# Side-chain changes in a minibinder against a STAS/SEC14 domain protein

Target, a STAS/SEC14 domain-containing protein from a Deltaproteobacteria bacterium: MPVSFIEHQGQRILLLDFARIRDPQIVLREIEEARKFIAQQPRRKELLTLADVSKLRFNDDVLKAFRELTKHDEPYEKAAAVFGLTTLGAVAFRANNFMTGGRLKGFEKKDDALKWLLEQAAAKS

Starting binder, 63 residues: MTLLEIFDEIAFYVRRIKNPKKKAEVLRHIKAFIKAMMDEEKHTEESAREALESILSLAKKYN

Predicted starting complex, target first:
């Protein structure tokens, strides 16, 4: 299962593990599994999600599927972070979110993403 | 400063630009940066840093 709850410093975090997947058809199936799992959660903007995209091979279909997943997940999530981006990928991702008002935060490193999620968990909306 | 830290500084100053024409100019530079970075093979961390520092300098100037 590419989807699991983990605990980090007392916070329950939903991990979406897409790491090292090179075959786009496999990625697309795992995105759909993540969507189904999230659809079973309370629709209360309470989830803290963490997606691992380390060494993930993207193509246009995969990028479209991730955008659709992001839209689907919005009413379930308090905060969402992505890690495993390259240095240039992470800064482009953050700049794009700034320009579009996107709620996902992109990171190179897992620890930075986790730290940010903990800050969001403590923040009042 | 990391590239992410430079961008976070850019975002801080851009949000505070009061002149709408100057704000739009800086936003156009950010948009151009994003498009350039999508073509990953043509850029290094050094060239990305130079672009971001130029954008930051401009955002600061317009505050």
């Amino acid at each position: 299962m590419p989807v699991s709850f983990i605990e980090h410093q007392g916070q329950r975090i939903l991990l979406l593990d897409f790491a090292r997947i090179r075959d786009p058809q496999i990625v697309l199936r795992e995105i759909e599994e993540a969507r189904k799992f999230i659809a079973q959660q309370p629709r209360r903007k309470e989830l803290l999600t963490l997606a691992d995209v380390s060494k993930l091979r993207f193509n246009d279909d995969v990028l479209k599927a991730f955008r659709e997943l992001t839209k689907h997940d919005e009413p379930y999530e308090k905060a969402a972070a992505v890690f495993g981006l390259t240095t240039l990928g992470a800064v482009a991702f953050r700049a794009n979110n700034f320009m579009t008002g996107g709620r996902l935060k992109g990171f190179e490193k897992k620890d930075d993403a986790l730290k940010w999620l903990l800050e969001q968990a403590a923040a009042k909306s | 400063m990391t590239l992410l830290e430079i961008f976070d500084e850019i975002a801080f100053y851009v949000r505070r630009i009061k002149n709408p024409k100057k704000k739009a100019e800086v936003l156009r530079h950010i948009k151009a940066f994003i498009k350039a970075m999508m073509d990953e093979e043509k850029h290094t961390e050094e060239s990305a840093r130079e672009a971001l520092e130029s954008i930051l300098s401009l955002a600061k100037k317009y505050n």

The site centered on a largely hydrophobic helical stretch of the target, Thr87 to Met99, with a charged Arg94 partway along. The binder's first two helices lay against it, and the third reached Thr87. All structures and binding effects here were computed, and none was measured.

Every change was made in the binder, and the residues it touched belong to the target. The parent is the best design at each point.

## Variant 1

Alanine 11 to isoleucine was paired with phenylalanine 33 to tryptophan. Ala11, in helix 1, had touched target Phe98, and Phe33, in helix 2, Val91. Predicted affinity decreased, so the parent stayed.

Ile11 still met Phe98, and Trp33 reached Ala92 as well as Val91. Salt bridges formed to target Arg22 and Arg57, but binder Leu3, Leu4 and Ile30 lost contacts. The added bulk may have shifted the binder.

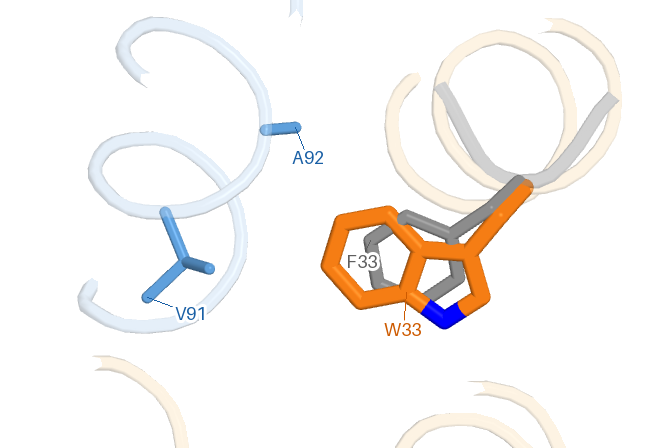
Phenylalanine 33 to tryptophan near target Val91 and Ala92, with the old binder overlaid on the new pose (old side chain gray, new orange, target residues blue). Only one of the repeated predictions is pictured each time, with dashes for its possible hydrogen bonds; the text goes by what most predictions agree on, which may be fewer bonds.

## Variant 2

Helix 2 took leucine 27 to lysine and methionine 38 to phenylalanine. Leu27 had rested on target Met99, while Met38 had no consistent partner. This pair ranked higher and became the parent.

Lys27 kept the Met99 contact, and Phe38 settled against target Leu63 and Ala92, although binder Leu3 lost Thr87 and Leu4 lost Ala90. A ring covering more hydrophobic surface is a plausible explanation, but neither change was tested alone.

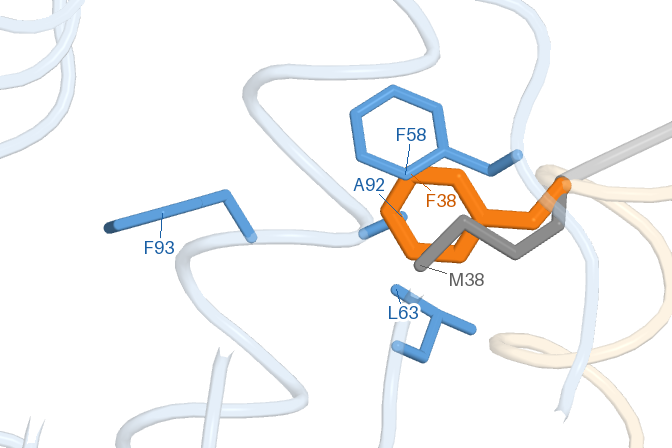
Methionine 38 to phenylalanine among target Phe58, Leu63, Ala92 and Phe93, with the old binder overlaid on the new pose.

## Variant 3

Alanine 11 to tryptophan replaced the methyl group beside target Phe98 with an indole. The calculation strongly disfavored it, and it was dropped.

No reliable binding arrangement emerged. The ring may have been hard to accommodate in this parent.

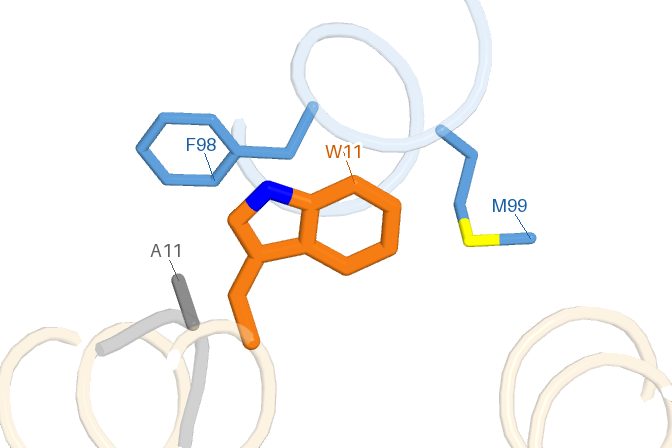
Alanine 11 to tryptophan beside target Phe98 and Met99.

## Variant 4

Alanine 11 to tryptophan, next to target Phe98, was combined with alanine 32 to glycine, at a helix 2 position with no regular target contact. Predicted affinity decreased sharply, leaving the parent in place.

Trp11 touched Phe98 and Met99, while Gly32 found no partner. Binder Phe7 lost Arg94, and Val14 and Arg15 lost Phe98, suggesting that helix 1 had moved. Glycine also tends to destabilize helices.

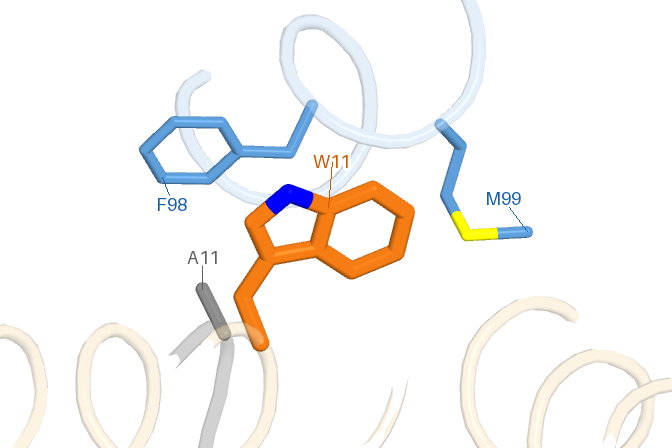
Alanine 11 to tryptophan, from the pair with Gly32, near target Phe98 and Met99.

## Variant 5

The changes were isoleucine 30 to valine and phenylalanine 33 to leucine. Ile30 had touched target Phe98 and Met99, and Phe33 had touched Val91. The variant ranked lower and was set aside.

Val30 retained only Met99, and Leu33 lost steady contact. Binder Met37 and Leu52 picked up Val91, apparently without making up for the smaller side chains.

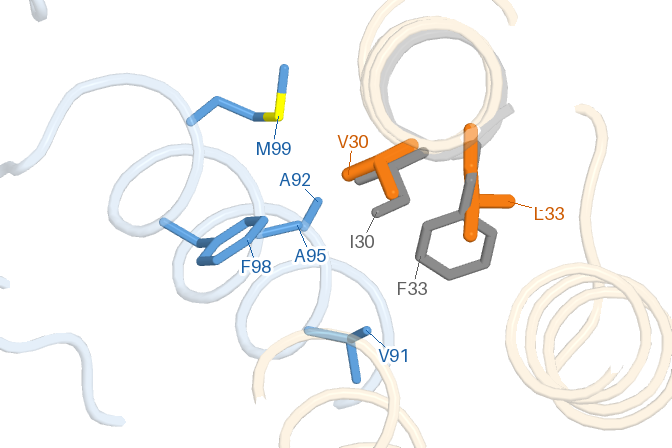
Isoleucine 30 to valine and phenylalanine 33 to leucine along target Val91, Ala92, Ala95, Phe98 and Met99.

## Variant 6

Lysine 35 to arginine altered a helix 2 residue that had no lasting target contact. Predicted affinity was essentially unchanged, and the parent was retained.

Arg35 formed a salt bridge with target Asp60. Exposed ion pairs compete with water, which may explain the lack of benefit.

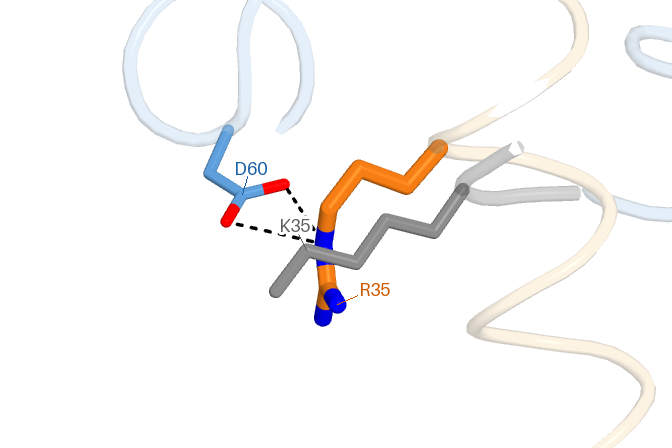
Lysine 35 to arginine near target Asp60.

## Variant 7

Helix 1 received leucine 4 to asparagine and alanine 11 to tryptophan. Leu4 had lain against target Val91 and Arg94, and Ala11 against Phe98. Predicted affinity increased greatly, making this the parent.

Asn4 touched Arg94 and made a backbone-mediated hydrogen bond with it. Trp11 covered Phe98 and Met99, with the same neighboring contacts lost as in variant 4. Since Trp11 alone had fared badly, Asn4 made the difference in this background, perhaps by letting the helix sit where the indole fitted. Asn4 was never tried without Trp11.

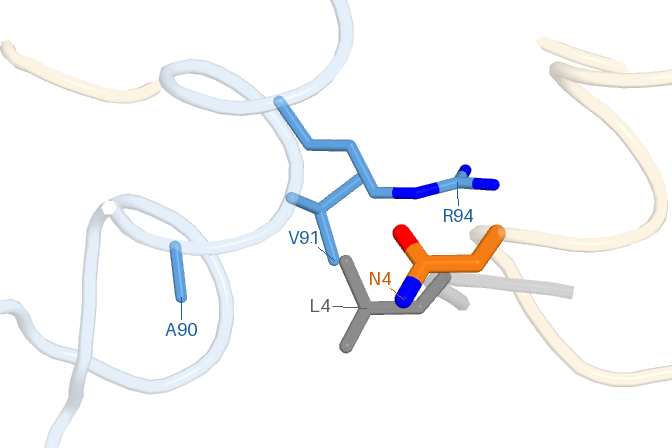
Leucine 4 to asparagine beside target Ala90, Val91 and Arg94.

## Variant 8

Asparagine 4 to tryptophan replaced a hydrogen-bonding partner of target Arg94. It ranked far lower, so Asn4 stayed.

The complex could not be modelled with confidence. A large ring probably crowded a spot suited to a small polar group.

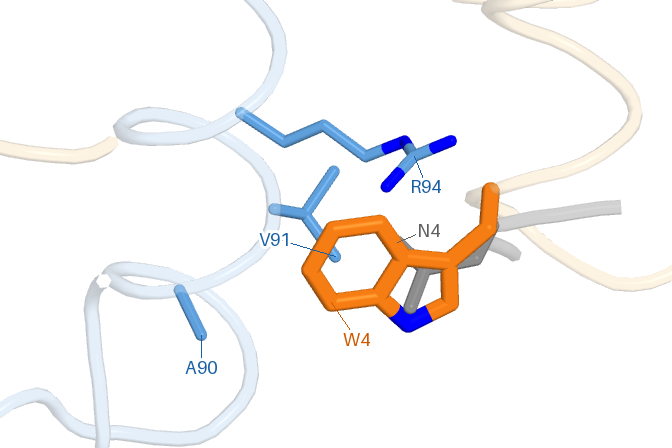
Asparagine 4 to tryptophan beside target Ala90, Val91 and Arg94.

## Variant 9

Lysine 35 to arginine was tried in the current parent, where Lys35 already formed a salt bridge with target Asp60. The calculation favored the change, and it was carried forward.

Arg35 kept the bridge and also leaned on Leu63. That contact, absent in variant 6, may explain why the same change behaved differently here.

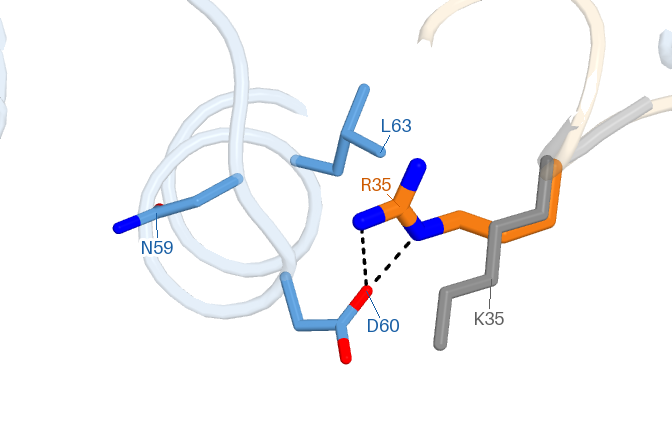
Lysine 35 to arginine near target Asn59, Asp60 and Leu63.

## Variant 10

Phenylalanine 38 to leucine came with alanine 48 to isoleucine. In this parent Phe38 touched target Phe58 and Ala92, and Ala48, in helix 3, touched Leu88. A large decrease in predicted affinity ruled the pair out.

No dependable pose was found. Losing the ring, crowding Leu88, or both could have been responsible.

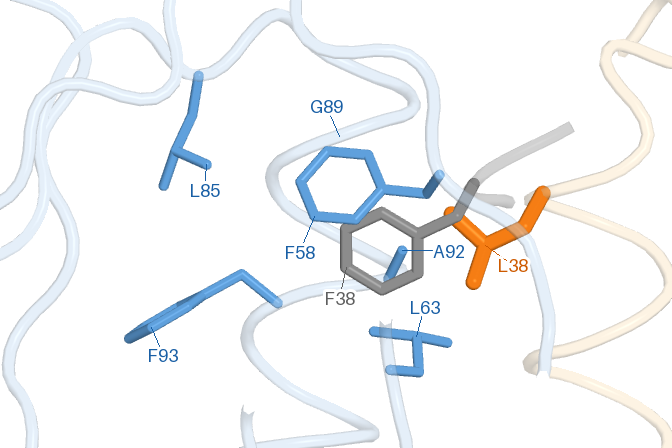
Phenylalanine 38 to leucine among target Phe58, Leu63, Ala92 and Phe93.

## Variant 11

Aspartate 8 to valine and arginine 35 to methionine replaced residues that formed salt bridges with target Arg94 and Asp60, respectively. Arg35 also touched Leu63. The pair was heavily disfavored by the calculation and discarded.

Val8 met Phe98, and Met35 lay against Asp60 and Leu63, but neither could pair charges. Binder Asn4 also lost its hydrogen bond. New contacts at target Thr86 and Gly89 apparently did not compensate.

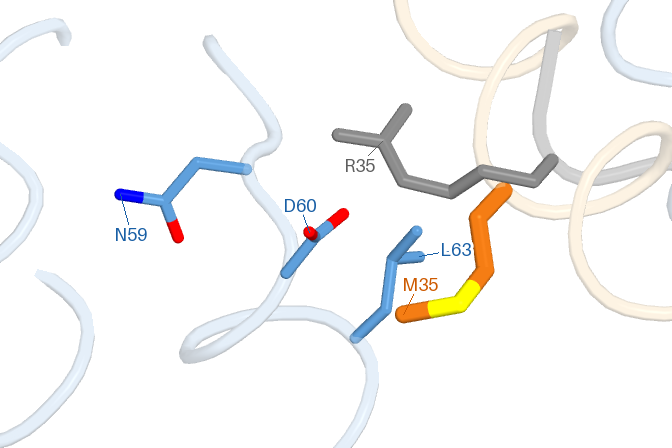
Arginine 35 to methionine near target Asn59, Asp60 and Leu63.

## Variant 12

Leucine 3 to isoleucine reshaped a helix 1 side chain touching target Val91. Predicted affinity decreased steeply, and Leu3 was kept.

The binder's placement became uncertain. These residues are isomers, so shape or isoleucine's weaker helix preference may have mattered.

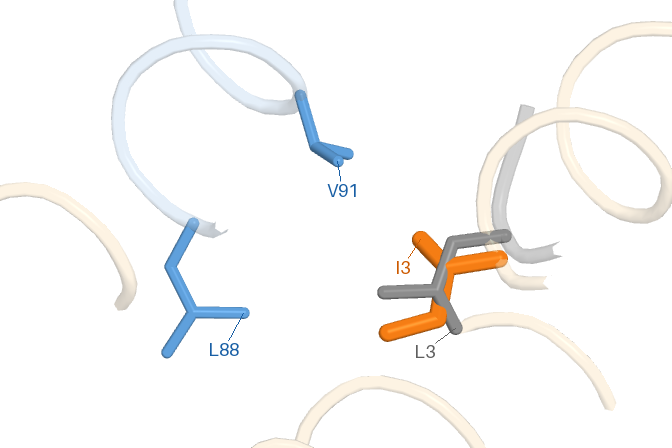
Leucine 3 to isoleucine near target Leu88 and Val91.

## Variant 13

Asparagine 4 to aspartate accompanied threonine 44 to isoleucine. Asn4 had hydrogen-bonded with target Arg94, while Thr44, in a loop, only grazed Leu88. The variant ranked much lower and went no further.

An acid near arginine and a hydrophobic group near leucine both look reasonable, yet no trustworthy pose resulted. Neither change could be singled out.

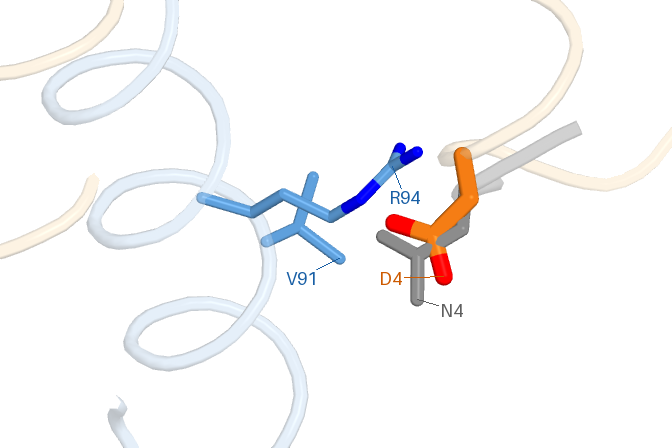
Asparagine 4 to aspartate near target Val91 and Arg94.

## Variant 14

Glutamate 40 to alanine shortened a loop residue that formed a salt bridge with target Arg22. The ranking hardly moved, and the parent kept Glu40.

Ala40 made no regular contact, suggesting that this loop-to-loop bridge contributed little.

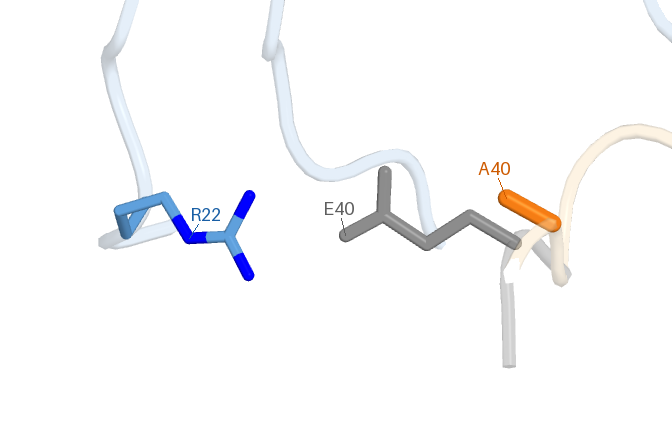
Glutamate 40 to alanine near target Arg22.

## Variant 15

Leucine 3 to phenylalanine was joined by glutamate 40 to aspartate. Leu3 had touched target Val91, and Glu40 had paired with Arg22. The calculation strongly disfavored the combination, so the parent stood.

Phe3 still met Val91, while Asp40 lost the bridge. Binder Asn4 lost its hydrogen bond, Ile34 lost Ala92, and Arg35 lost Leu63. Because the bridge was dispensable in variant 14, the bulkier Phe3 was the likelier cause.

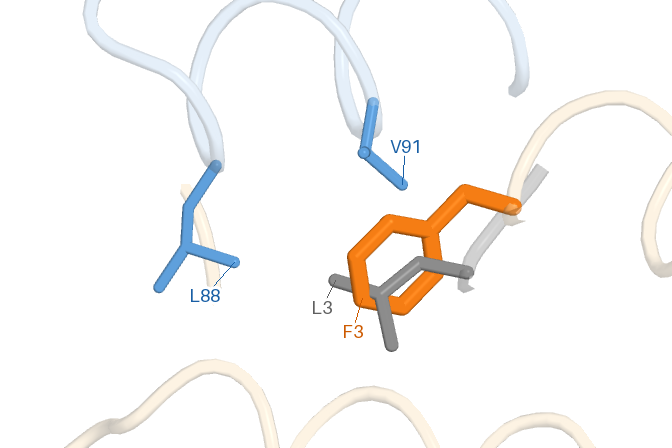
Leucine 3 to phenylalanine near target Leu88 and Val91.

## Variant 16

Phenylalanine 33 to methionine swapped the ring against target Val91 for a flexible chain. Predicted affinity decreased substantially, and Phe33 remained.

Met33 had no stable partner. Binder Phe7 and Met37 took up Val91, but Phe7 lost Phe98, and Lys27 and Ile30 lost Met99. The ring may have helped position both helices.

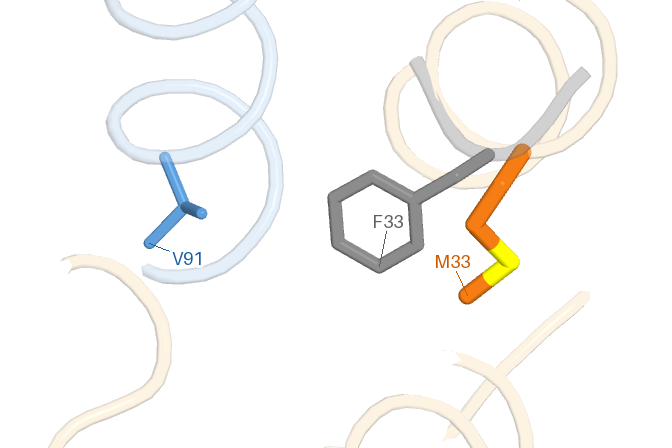
Phenylalanine 33 to methionine near target Val91.

## Variant 17

Aspartate 8 to asparagine was paired with glutamate 45 to aspartate. Asp8 had bridged to target Arg94, and Glu45, in helix 3, brushed Thr87 and Leu88. This ranked far below the parent and was not kept.

Asn8 made a hydrogen bond to Arg94, and Asp45 only skimmed Leu88. Binder Ile34 lost Ala92, and Arg35 lost Leu63. The missing charge at position 8 was a plausible cause, though not an isolated one.

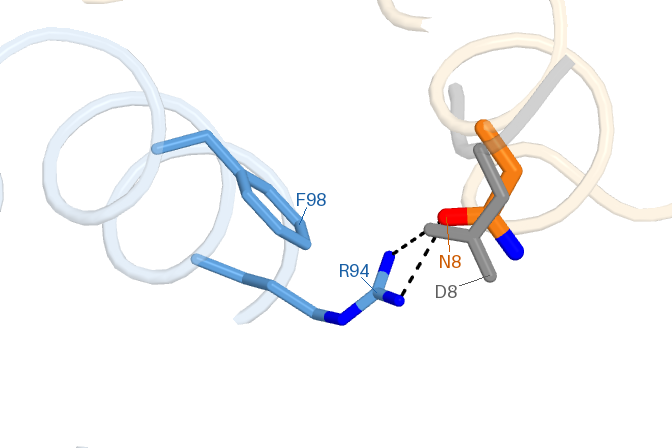
Aspartate 8 to asparagine near target Arg94 and Phe98.

## Variant 18

Isoleucine 30 to leucine came with glutamate 45 to histidine. Ile30 had rested on target Met99, and Glu45 lightly touched Thr87 and Leu88. Predicted affinity decreased, and the parent was unchanged.

Leu30 kept Met99, and His45 grazed Leu88. Farther away, binder Arg35 lost Leu63 and Glu40 lost its bridge. The local contacts did not explain the result.

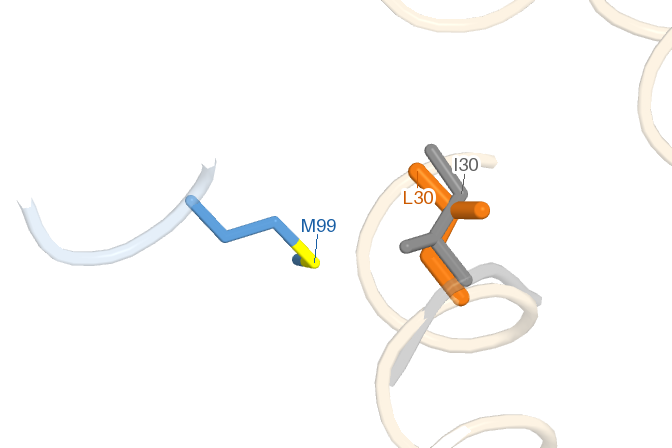
Isoleucine 30 to leucine beside target Met99.

## Variant 19

Aspartate 8 to isoleucine was combined with glutamate 45 to aspartate. Asp8 had paired with target Arg94, while Glu45 made glancing contact with Thr87 and Leu88. The variant ranked far lower and was dropped.

No convincing complex was obtained. As in variants 11 and 17, losing the charge opposite Arg94 may have contributed, but a second change was again present.

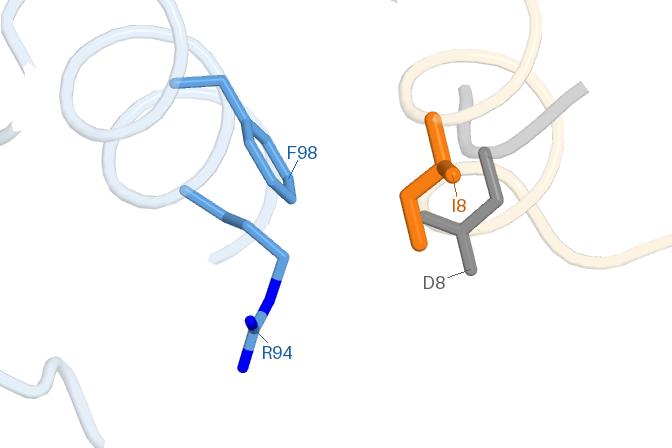
Aspartate 8 to isoleucine near target Arg94 and Phe98.

## What the predictions favor

Variant 9 was the best overall, ranking far above the start with a confidently predicted interface. It carried Asn4, Trp11, Lys27, Arg35 and Phe38.

Final binder: MTLNEIFDEIWFYVRRIKNPKKKAEVKRHIKAFIRAMFDEEKHTEESAREALESILSLAKKYN

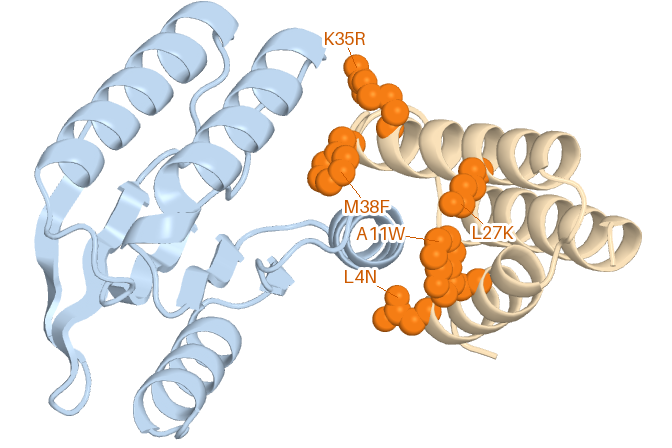
The final complex, with the target pale blue, the binder pale orange, and side chains that differ from the start as orange spheres.

The predictions favor a closely fitted hydrophobic face. Binder Leu3 and Phe33 met target Val91, while Phe7, Trp11 and Ile30 covered the Phe98 and Met99 end. Ile34 and Met37 lay around Ala92, Phe38 reached Phe58, and the small Ala48 faced Leu88. Trp11 was favored only alongside Asn4.

Polar partners also seem to matter: a small, neutral Asn4 and an acidic Asp8 for target Arg94, and Arg35 for Asp60 and Leu63. The bridge from binder Glu40 to target Arg22 appeared optional.

The calculations argue against reshaping Leu3, putting a bulky ring at position 4, or replacing Phe33. On the weaker evidence of paired changes, they also favor keeping Ile30, the ring at position 38 and the charges at 8 and 35.